Designing an antibody Fv against a CSD domain-containing protein

The target is a CSD domain-containing protein from Clostridia bacterium: MGKEKVYRGIVKNYNEKKGYGFIAREDKQGDLFFHISDVLDRDYNPQRNEQVEFEVAEGRKDRQKAIQVKRVVK

The starting Fv, numbered sequentially along each chain, is: VH: QVQLQQSGAELMNPGASVKISCKSTGYTGASPRAEWVKQRPGHGLEWMGEINLKNGSANHNEKFKGKAIFTADASSNTAYMELSSLTSEDSAVYYCARSASKYRGALVYWGQGTLVTVSA VL: DVLMTQTPLSLPVSLGDQASISCRSSQTLVSNRGNNLLEWYLQKPGQSPKLLIYKASNRASGVPDRVSGSGSGTDFTLKISRVEAEDLGVYYCFQSFSTTLTFGGGTKLEIK

Co-folded model of the target and the binder:
Amino acid sequence: MGKEKVYRGIVKNYNEKKGYGFIAREDKQGDLFFHISDVLDRDYNPQRNEQVEFEVAEGRKDRQKAIQVKRVVK
Amino acid sequence: QVQLQQSGAELMNPGASVKISCKSTGYTGASPRAEWVKQRPGHGLEWMGEINLKNGSANHNEKFKGKAIFTADASSNTAYMELSSLTSEDSAVYYCARSASKYRGALVYWGQGTLVTVSA
Amino acid sequence: DVLMTQTPLSLPVSLGDQASISCRSSQTLVSNRGNNLLEWYLQKPGQSPKLLIYKASNRASGVPDRVSGSGSGTDFTLKISRVEAEDLGVYYCFQSFSTTLTFGGGTKLEIK
Repeated sequence: MGKEKVYRGIVKNYNEKKGYGFIAREDKQGDLFFHISDVLDRDYNPQRNEQVEFEVAEGRKDRQKAIQVKRVVK
Repeated sequence: QVQLQQSGAELMNPGASVKISCKSTGYTGASPRAEWVKQRPGHGLEWMGEINLKNGSANHNEKFKGKAIFTADASSNTAYMELSSLTSEDSAVYYCARSASKYRGALVYWGQGTLVTVSA
Repeated sequence: DVLMTQTPLSLPVSLGDQASISCRSSQTLVSNRGNNLLEWYLQKPGQSPKLLIYKASNRASGVPDRVSGSGSGTDFTLKISRVEAEDLGVYYCFQSFSTTLTFGGGTKLEIK
């Protein structure tokens, strides 16, 4: 059974025209890049300070990225 | 002009595995994702999950975790679904579907369906 | 999971009648952009599903004006004025609010 670790963070910023942004991680491991195509919600425009859950994956050039990003619904 | 072509019907023994393909042609990338839908007679349509063809990440309906594995080949614009440990409950038509826009809730393009029959 | 309840399960009609199909969700489908994330599909016998309505009330391309969607929040309705033979089949509502998507149970529109 492969289980992916789920992290929490807060949207730091999002560039709607370019389709990417950054998440400030709760675990204080620095900001994590995400692209809108890795957001699971289907009508969500990420806004600063919104809480999200995500998984961590390999990105480009040895950098990590957030995937499986979803808004935390109260 | 957009066409989602699925692999052909499968007749399978219980306990076996089967892999179904869904190739997109003419699709210009409104979304990198494809959806999988199951239809058993009498149960209607069930969403099984989705795959991001660009990076291979999947989002499952929890009901189908452990039953279905989603993969993709981005270069051929083909999504795959593998079903394992087949039982009669897996006998169904399986559809792939994709959106025409960034709004992924509206599934405009559908494959023709792949019939999987698991013998008793 | 968001439960989608359709009524009726079967809707026999005469050609030319108005048909009305109800879909109720177990929670609100209103996104943080204010859209109702509910779709309607028609599946004719032996065919793949076809999108009719998206975001509760918007007709997909090629869908005739006699097919309309309405409702908000948790209560949604599909209406067909003057049913034609091409309208027969099974109608499904579908929510796209949750990251786990769900269909309603379906409503079979059939000639009496």

All structures and binding effects described here are computed, not measured.

The first mutant changes heavy Lys54 to Tyr and light Arg33 to His, and is predicted to perform better against the target than the starting design. Heavy Lys54 has no stable partner, whereas the tyrosine rests against target His35. Light Arg33 forms a salt bridge with target Asp43; the histidine instead fits against target Asp41, Asp43, Tyr44 and Arg71.

The pose also shifts. Heavy Arg104 gains contact with target Ile36 and hydrogen bonds to the backbone of target Arg42 and Tyr44. Heavy Glu50 loses its salt bridge to target Arg42, and heavy Asn52 and Asn55 lose hydrogen bonds. The new contacts seem to outweigh these losses, though this mutant cannot divide the credit. Both substitutions are carried forward.

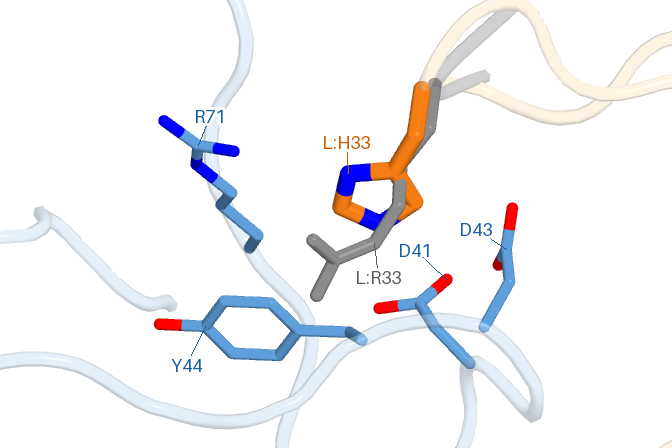
Light Arg33 (gray, old binder laid onto the new pose) to His (orange), with target Asp41, Asp43, Tyr44 and Arg71 in blue. Only one of the repeated predictions is pictured each time, with dashes for its possible hydrogen bonds; only those that persist from model to model count as bonds in the text.

Light Ser96 to Thr appears strongly detrimental to predicted binding. Light Ser96 and Ser98 both use their backbones to hydrogen-bond to target Arg42, and both bonds disappear, perhaps because the added methyl group disturbs the loop. New salt bridges from heavy Glu35 and Glu50 to that arginine do not compensate.

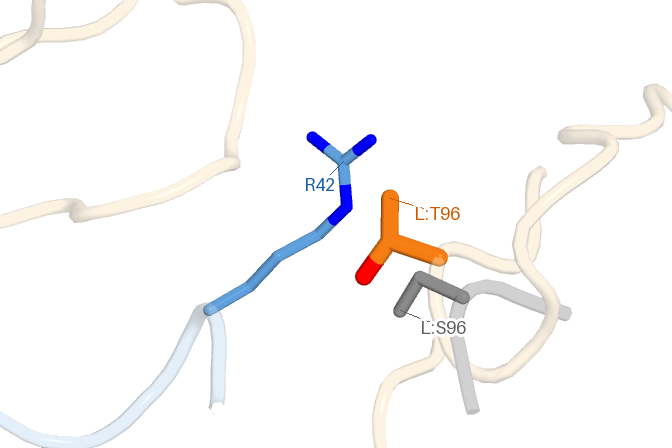
Light Ser96 to Thr, with target Arg42.

With light Ser31 to Arg and light Leu101 to Gly, modelled binding deteriorates sharply versus the best design so far. The serine donates a hydrogen bond to target Asp43, while the leucine only grazes target Arg42. The mutant cannot be placed reliably. Arginine may be too long for the site despite its complementary charge, or glycine may loosen its loop.

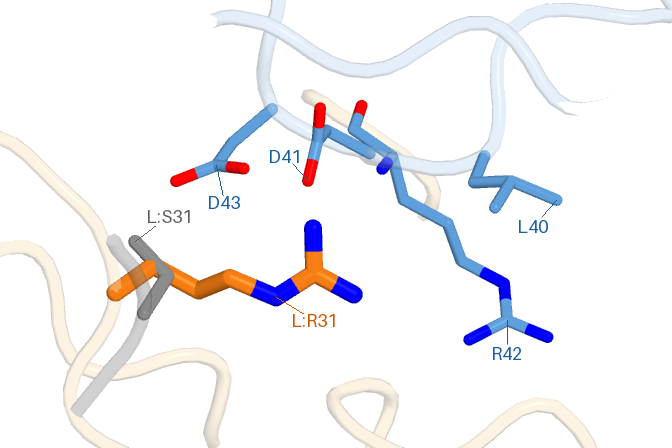
Light Ser31 to Arg, overlaid on the earlier pose, with target Leu40 through Asp43.

In silico, heavy Glu50 to Gly with heavy Tyr54 to Ile should greatly lower affinity. Isoleucine hardly reaches target His35, and glycine gives up a marginal contact with target Arg42. At target Ser37, a hydrogen bond from heavy Arg33 is lost and one from heavy Asn52 appears. Lost ring packing is a plausible cause, but either substitution could contribute.

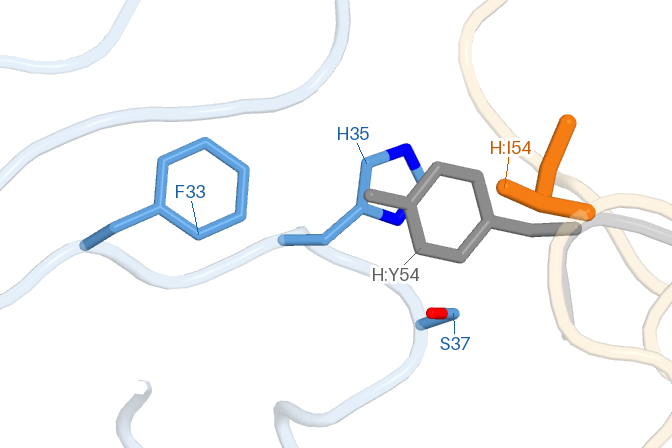
Heavy Tyr54 to Ile, with target Phe33, His35 and Ser37.

For heavy Ser101 to Gly with light Leu101 to Ile, the computed result is a loss of binding relative to the best design so far. The serine brushes target Glu16 and Asn45, the glycine only Asn45, and both light side chains just reach target Arg42. Such faint contacts do not explain the decline.

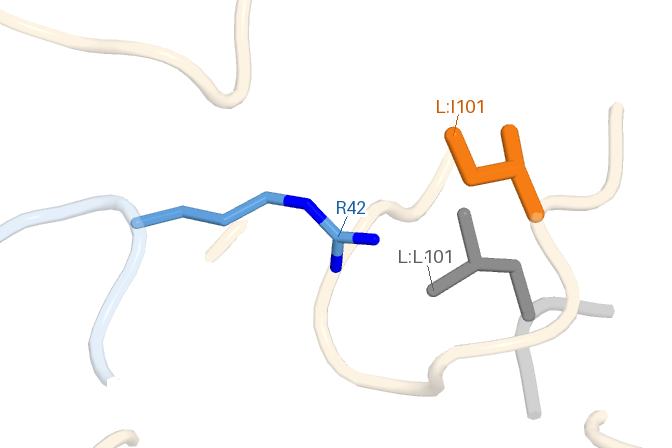
Light Leu101 to Ile, with target Arg42.

The heavy Pro32 to Val form is predicted to perform worse than the best design so far. Valine keeps the contact with target Ser37 and adds target His35, and heavy Glu50 regains its salt bridge. The cost is not apparent from the contacts; proline's rigidity may help shape CDR-H1.

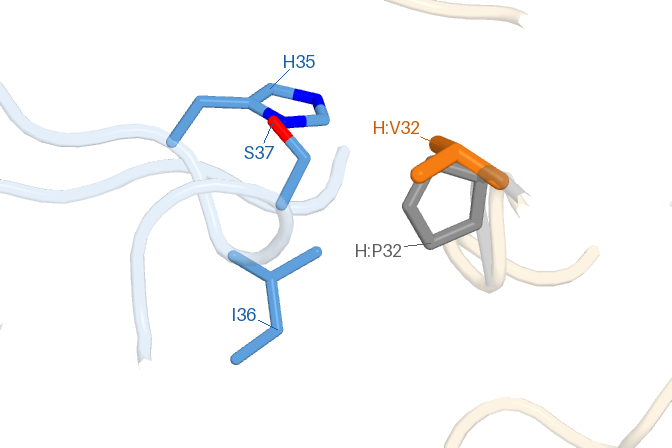
Heavy Pro32 to Val, with target His35, Ile36 and Ser37.

Heavy Tyr54 to Leu with light Asn32 to Ser appears detrimental to modelled binding. Leucine still lies against target His35, and light residue 32 stays at the fringe of target Asp41 and Val73. A flat ring may suit the histidine better than a branched aliphatic group, although this pair cannot establish that.

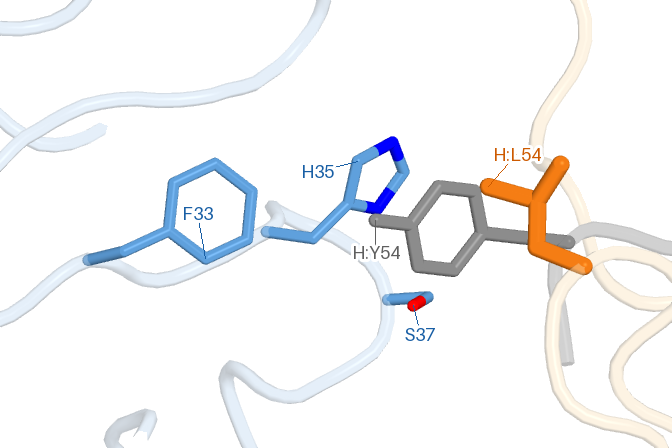
Heavy Tyr54 to Leu, with target Phe33, His35 and Ser37.

On changing heavy Tyr103 to Arg, predicted binding deteriorates severely. The tyrosine lies against target Arg42 and Asp43, and no dependable complex emerges without it. The substitution removes an aromatic surface and probably brings a positive charge too near target Arg42.

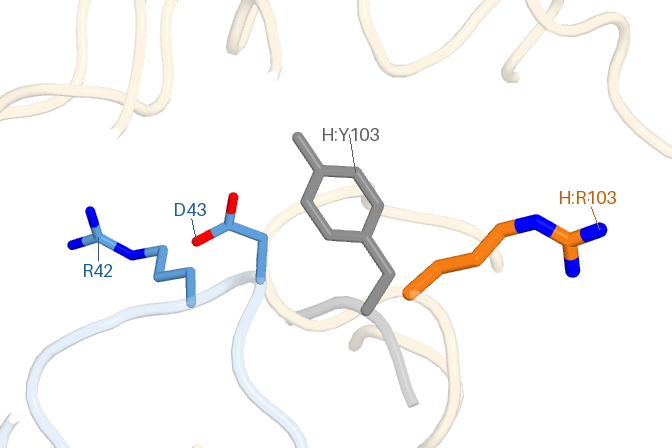
Heavy Tyr103 to Arg, overlaid on the earlier pose, with target Arg42 and Asp43.

By computation, heavy Tyr54 to Val with light Ser31 to Val should reduce affinity substantially. The mutant's position on the target is uncertain. Valine lacks the hydroxyl with which light Ser31 bonds to target Asp43, and at heavy position 54 it may be too short to cover target His35.

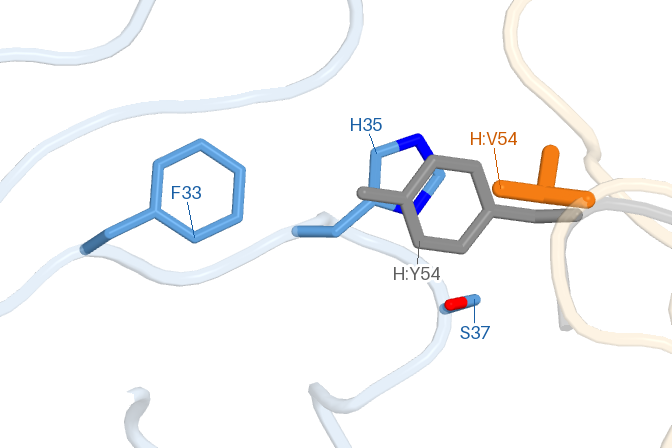
Heavy Tyr54 to Val, overlaid on the earlier pose, with target Phe33, His35 and Ser37.

Heavy Tyr54 to Lys is examined alone, and the result is a large predicted loss of binding. Lysine still contacts target His35 and heavy Glu50 regains its salt bridge, but light His33 no longer rests on target Asp41. Because this reverses just one substitution of the first mutant, it shows that the tyrosine matters when light His33 is present.

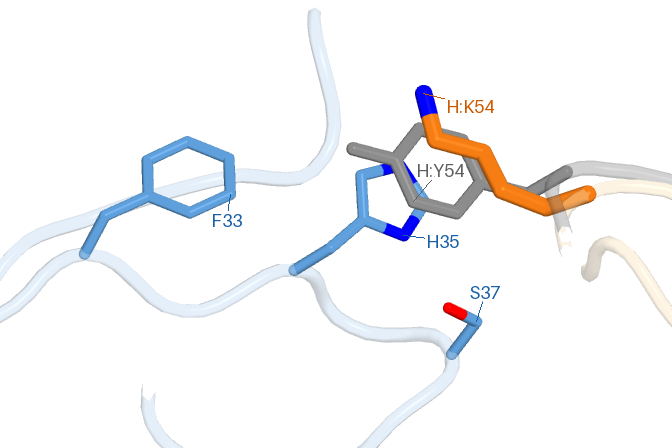
Heavy Tyr54 to Lys, with target Phe33, His35 and Ser37.

Against the target, the heavy Asn52 to Leu form is expected to perform worse than the best design so far. Leucine turns a glancing contact with target Ser37 into close packing, but light Ser96 and Ser98 lose their backbone bonds to target Arg42. Salt bridges from heavy Glu35 and Glu50 again appear instead, and again seem a poor exchange.

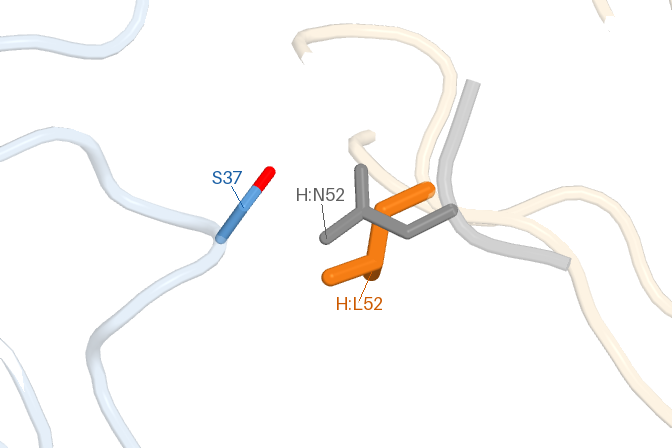
Heavy Asn52 to Leu, with target Ser37.

Heavy Arg33 to Lys appears beneficial to predicted binding. Locally this is surprising: the arginine's hydrogen bond to the backbone of target Ser37 is lost, and the lysine sits near the like charge of target Arg42. Elsewhere, however, heavy Ala30 gains a backbone-to-backbone bond with target Glu16, heavy Pro32 meets target Ile36, and heavy Asn52 bonds to target Ser37. The slimmer side chain may let these loops settle closer. This mutant becomes the best design so far.

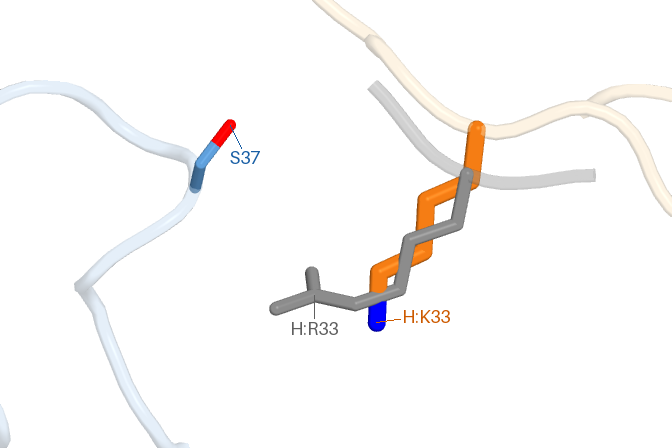
Heavy Arg33 to Lys, with target Ser37.

With heavy Arg104 to Gly, computed binding falls far below that of the best design so far. The arginine lies against target Ile36 and Arg42 and hydrogen-bonds to the backbone of target Asp41, Arg42 and Tyr44. Glycine yields no reliable pose, suggesting that this side chain is an anchor.

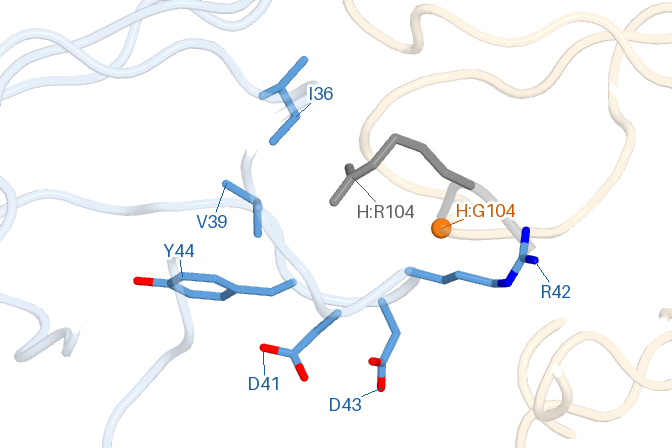
Heavy Arg104 to Gly, with target Ile36, Val39 and Asp41 through Tyr44.

In silico, heavy Arg104 to Leu should also lower affinity greatly, and the complex is again poorly defined. Leucine offers hydrophobic bulk but cannot donate side-chain hydrogen bonds to the backbone of target Asp41 and Tyr44. Bulk alone seems insufficient.

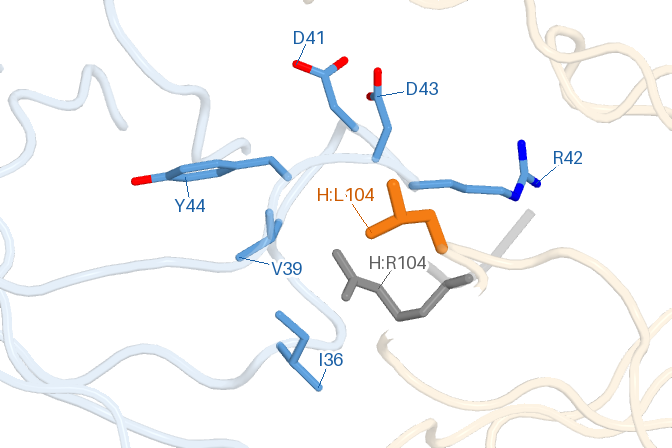
Heavy Arg104 to Leu, overlaid on the earlier pose, with target Ile36, Val39 and Asp41 through Tyr44.

For light Leu37 to Asp, the result is a large loss in modelled binding. Both residues contact target Asp43, but aspartate sets one carboxylate beside another. Repulsion probably outweighs a new backbone bond from light Thr99 to target Arg42.

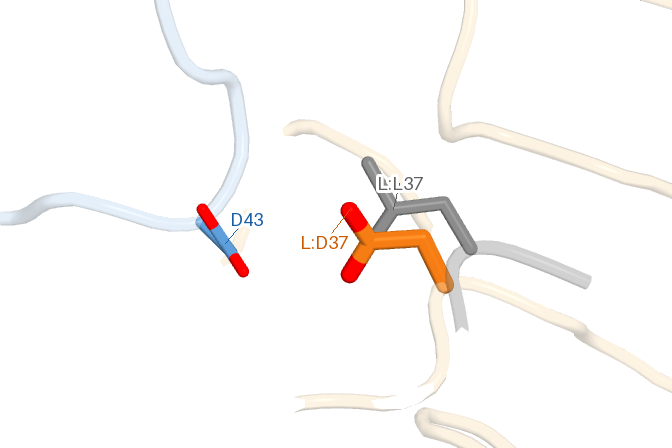
Light Leu37 to Asp, with target Asp43.

The heavy Tyr54 to Leu form, now a single substitution, is predicted to perform far worse than the best design so far. Here tyrosine spans target His35 and Arg60, while leucine reaches only His35. The contacts of heavy Ala30 with target Glu16 and heavy Pro32 with target Ile36 also vanish, so the ring may help seat the neighbouring loop.

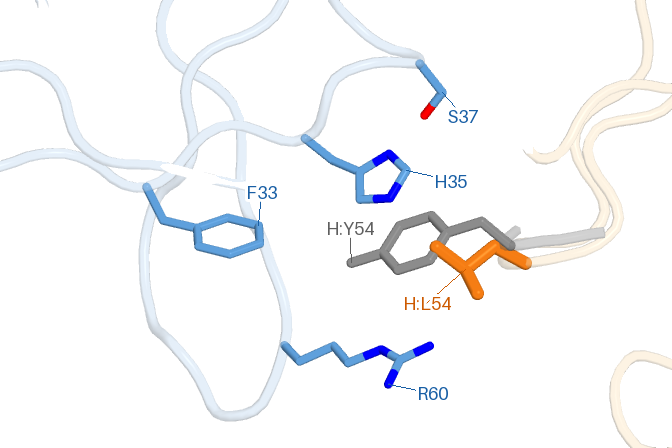
Heavy Tyr54 to Leu, with target Phe33, His35, Ser37 and Arg60.

Heavy Arg104 to Met with light Phe97 to Leu appears highly detrimental to predicted binding. No trustworthy pose results. Methionine is long and flexible but lacks arginine's charge and hydrogen-bond donors. Since the phenylalanine only skims target Arg42, losing the arginine is the likelier cause, in line with the single substitutions there.

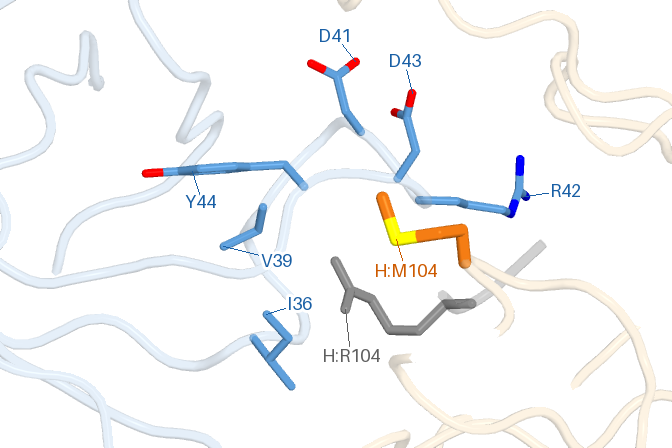
Heavy Arg104 to Met, overlaid on the earlier pose, with target Ile36, Val39 and Asp41 through Tyr44.

The best design overall carries heavy Arg33 to Lys, heavy Lys54 to Tyr and light Arg33 to His. It is predicted to bind far better than the start, with moderate confidence in the modelled interface.

Its sequence is: VH: QVQLQQSGAELMNPGASVKISCKSTGYTGASPKAEWVKQRPGHGLEWMGEINLYNGSANHNEKFKGKAIFTADASSNTAYMELSSLTSEDSAVYYCARSASKYRGALVYWGQGTLVTVSA VL: DVLMTQTPLSLPVSLGDQASISCRSSQTLVSNHGNNLLEWYLQKPGQSPKLLIYKASNRASGVPDRVSGSGSGTDFTLKISRVEAEDLGVYYCFQSFSTTLTFGGGTKLEIK

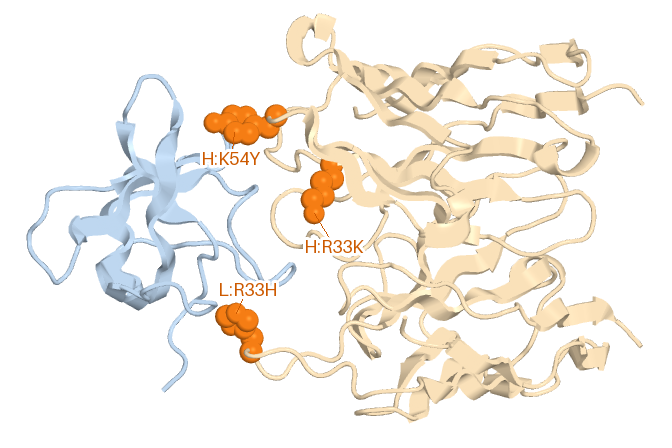
The final complex, with the target pale blue, the binder pale orange and the substituted side chains as orange spheres.

The predictions favor a binder that grips the target from Asp41 to Tyr44. This calls for arginine at heavy 104 to bond to the target backbone, tyrosine at heavy 103 for packing, and the backbones of light Ser96 and Ser98 to hold target Arg42. Around target Asp43 they favor the neutral donors light Ser31 and Asn35, with light His33 and Leu37 alongside. A second patch wants tyrosine at heavy 54 against target His35 and Arg60, supported by heavy Pro32, Lys33 and Asn52, while heavy Ala30, Ser101 and Lys102 engage target Glu16.

The predictions disfavor an acid beside target Asp43, aliphatic residues or lysine at heavy 54, and the loss of heavy Arg104. They also caution against pursuing salt bridges to target Arg42, since every mutant that gains one is predicted to bind worse.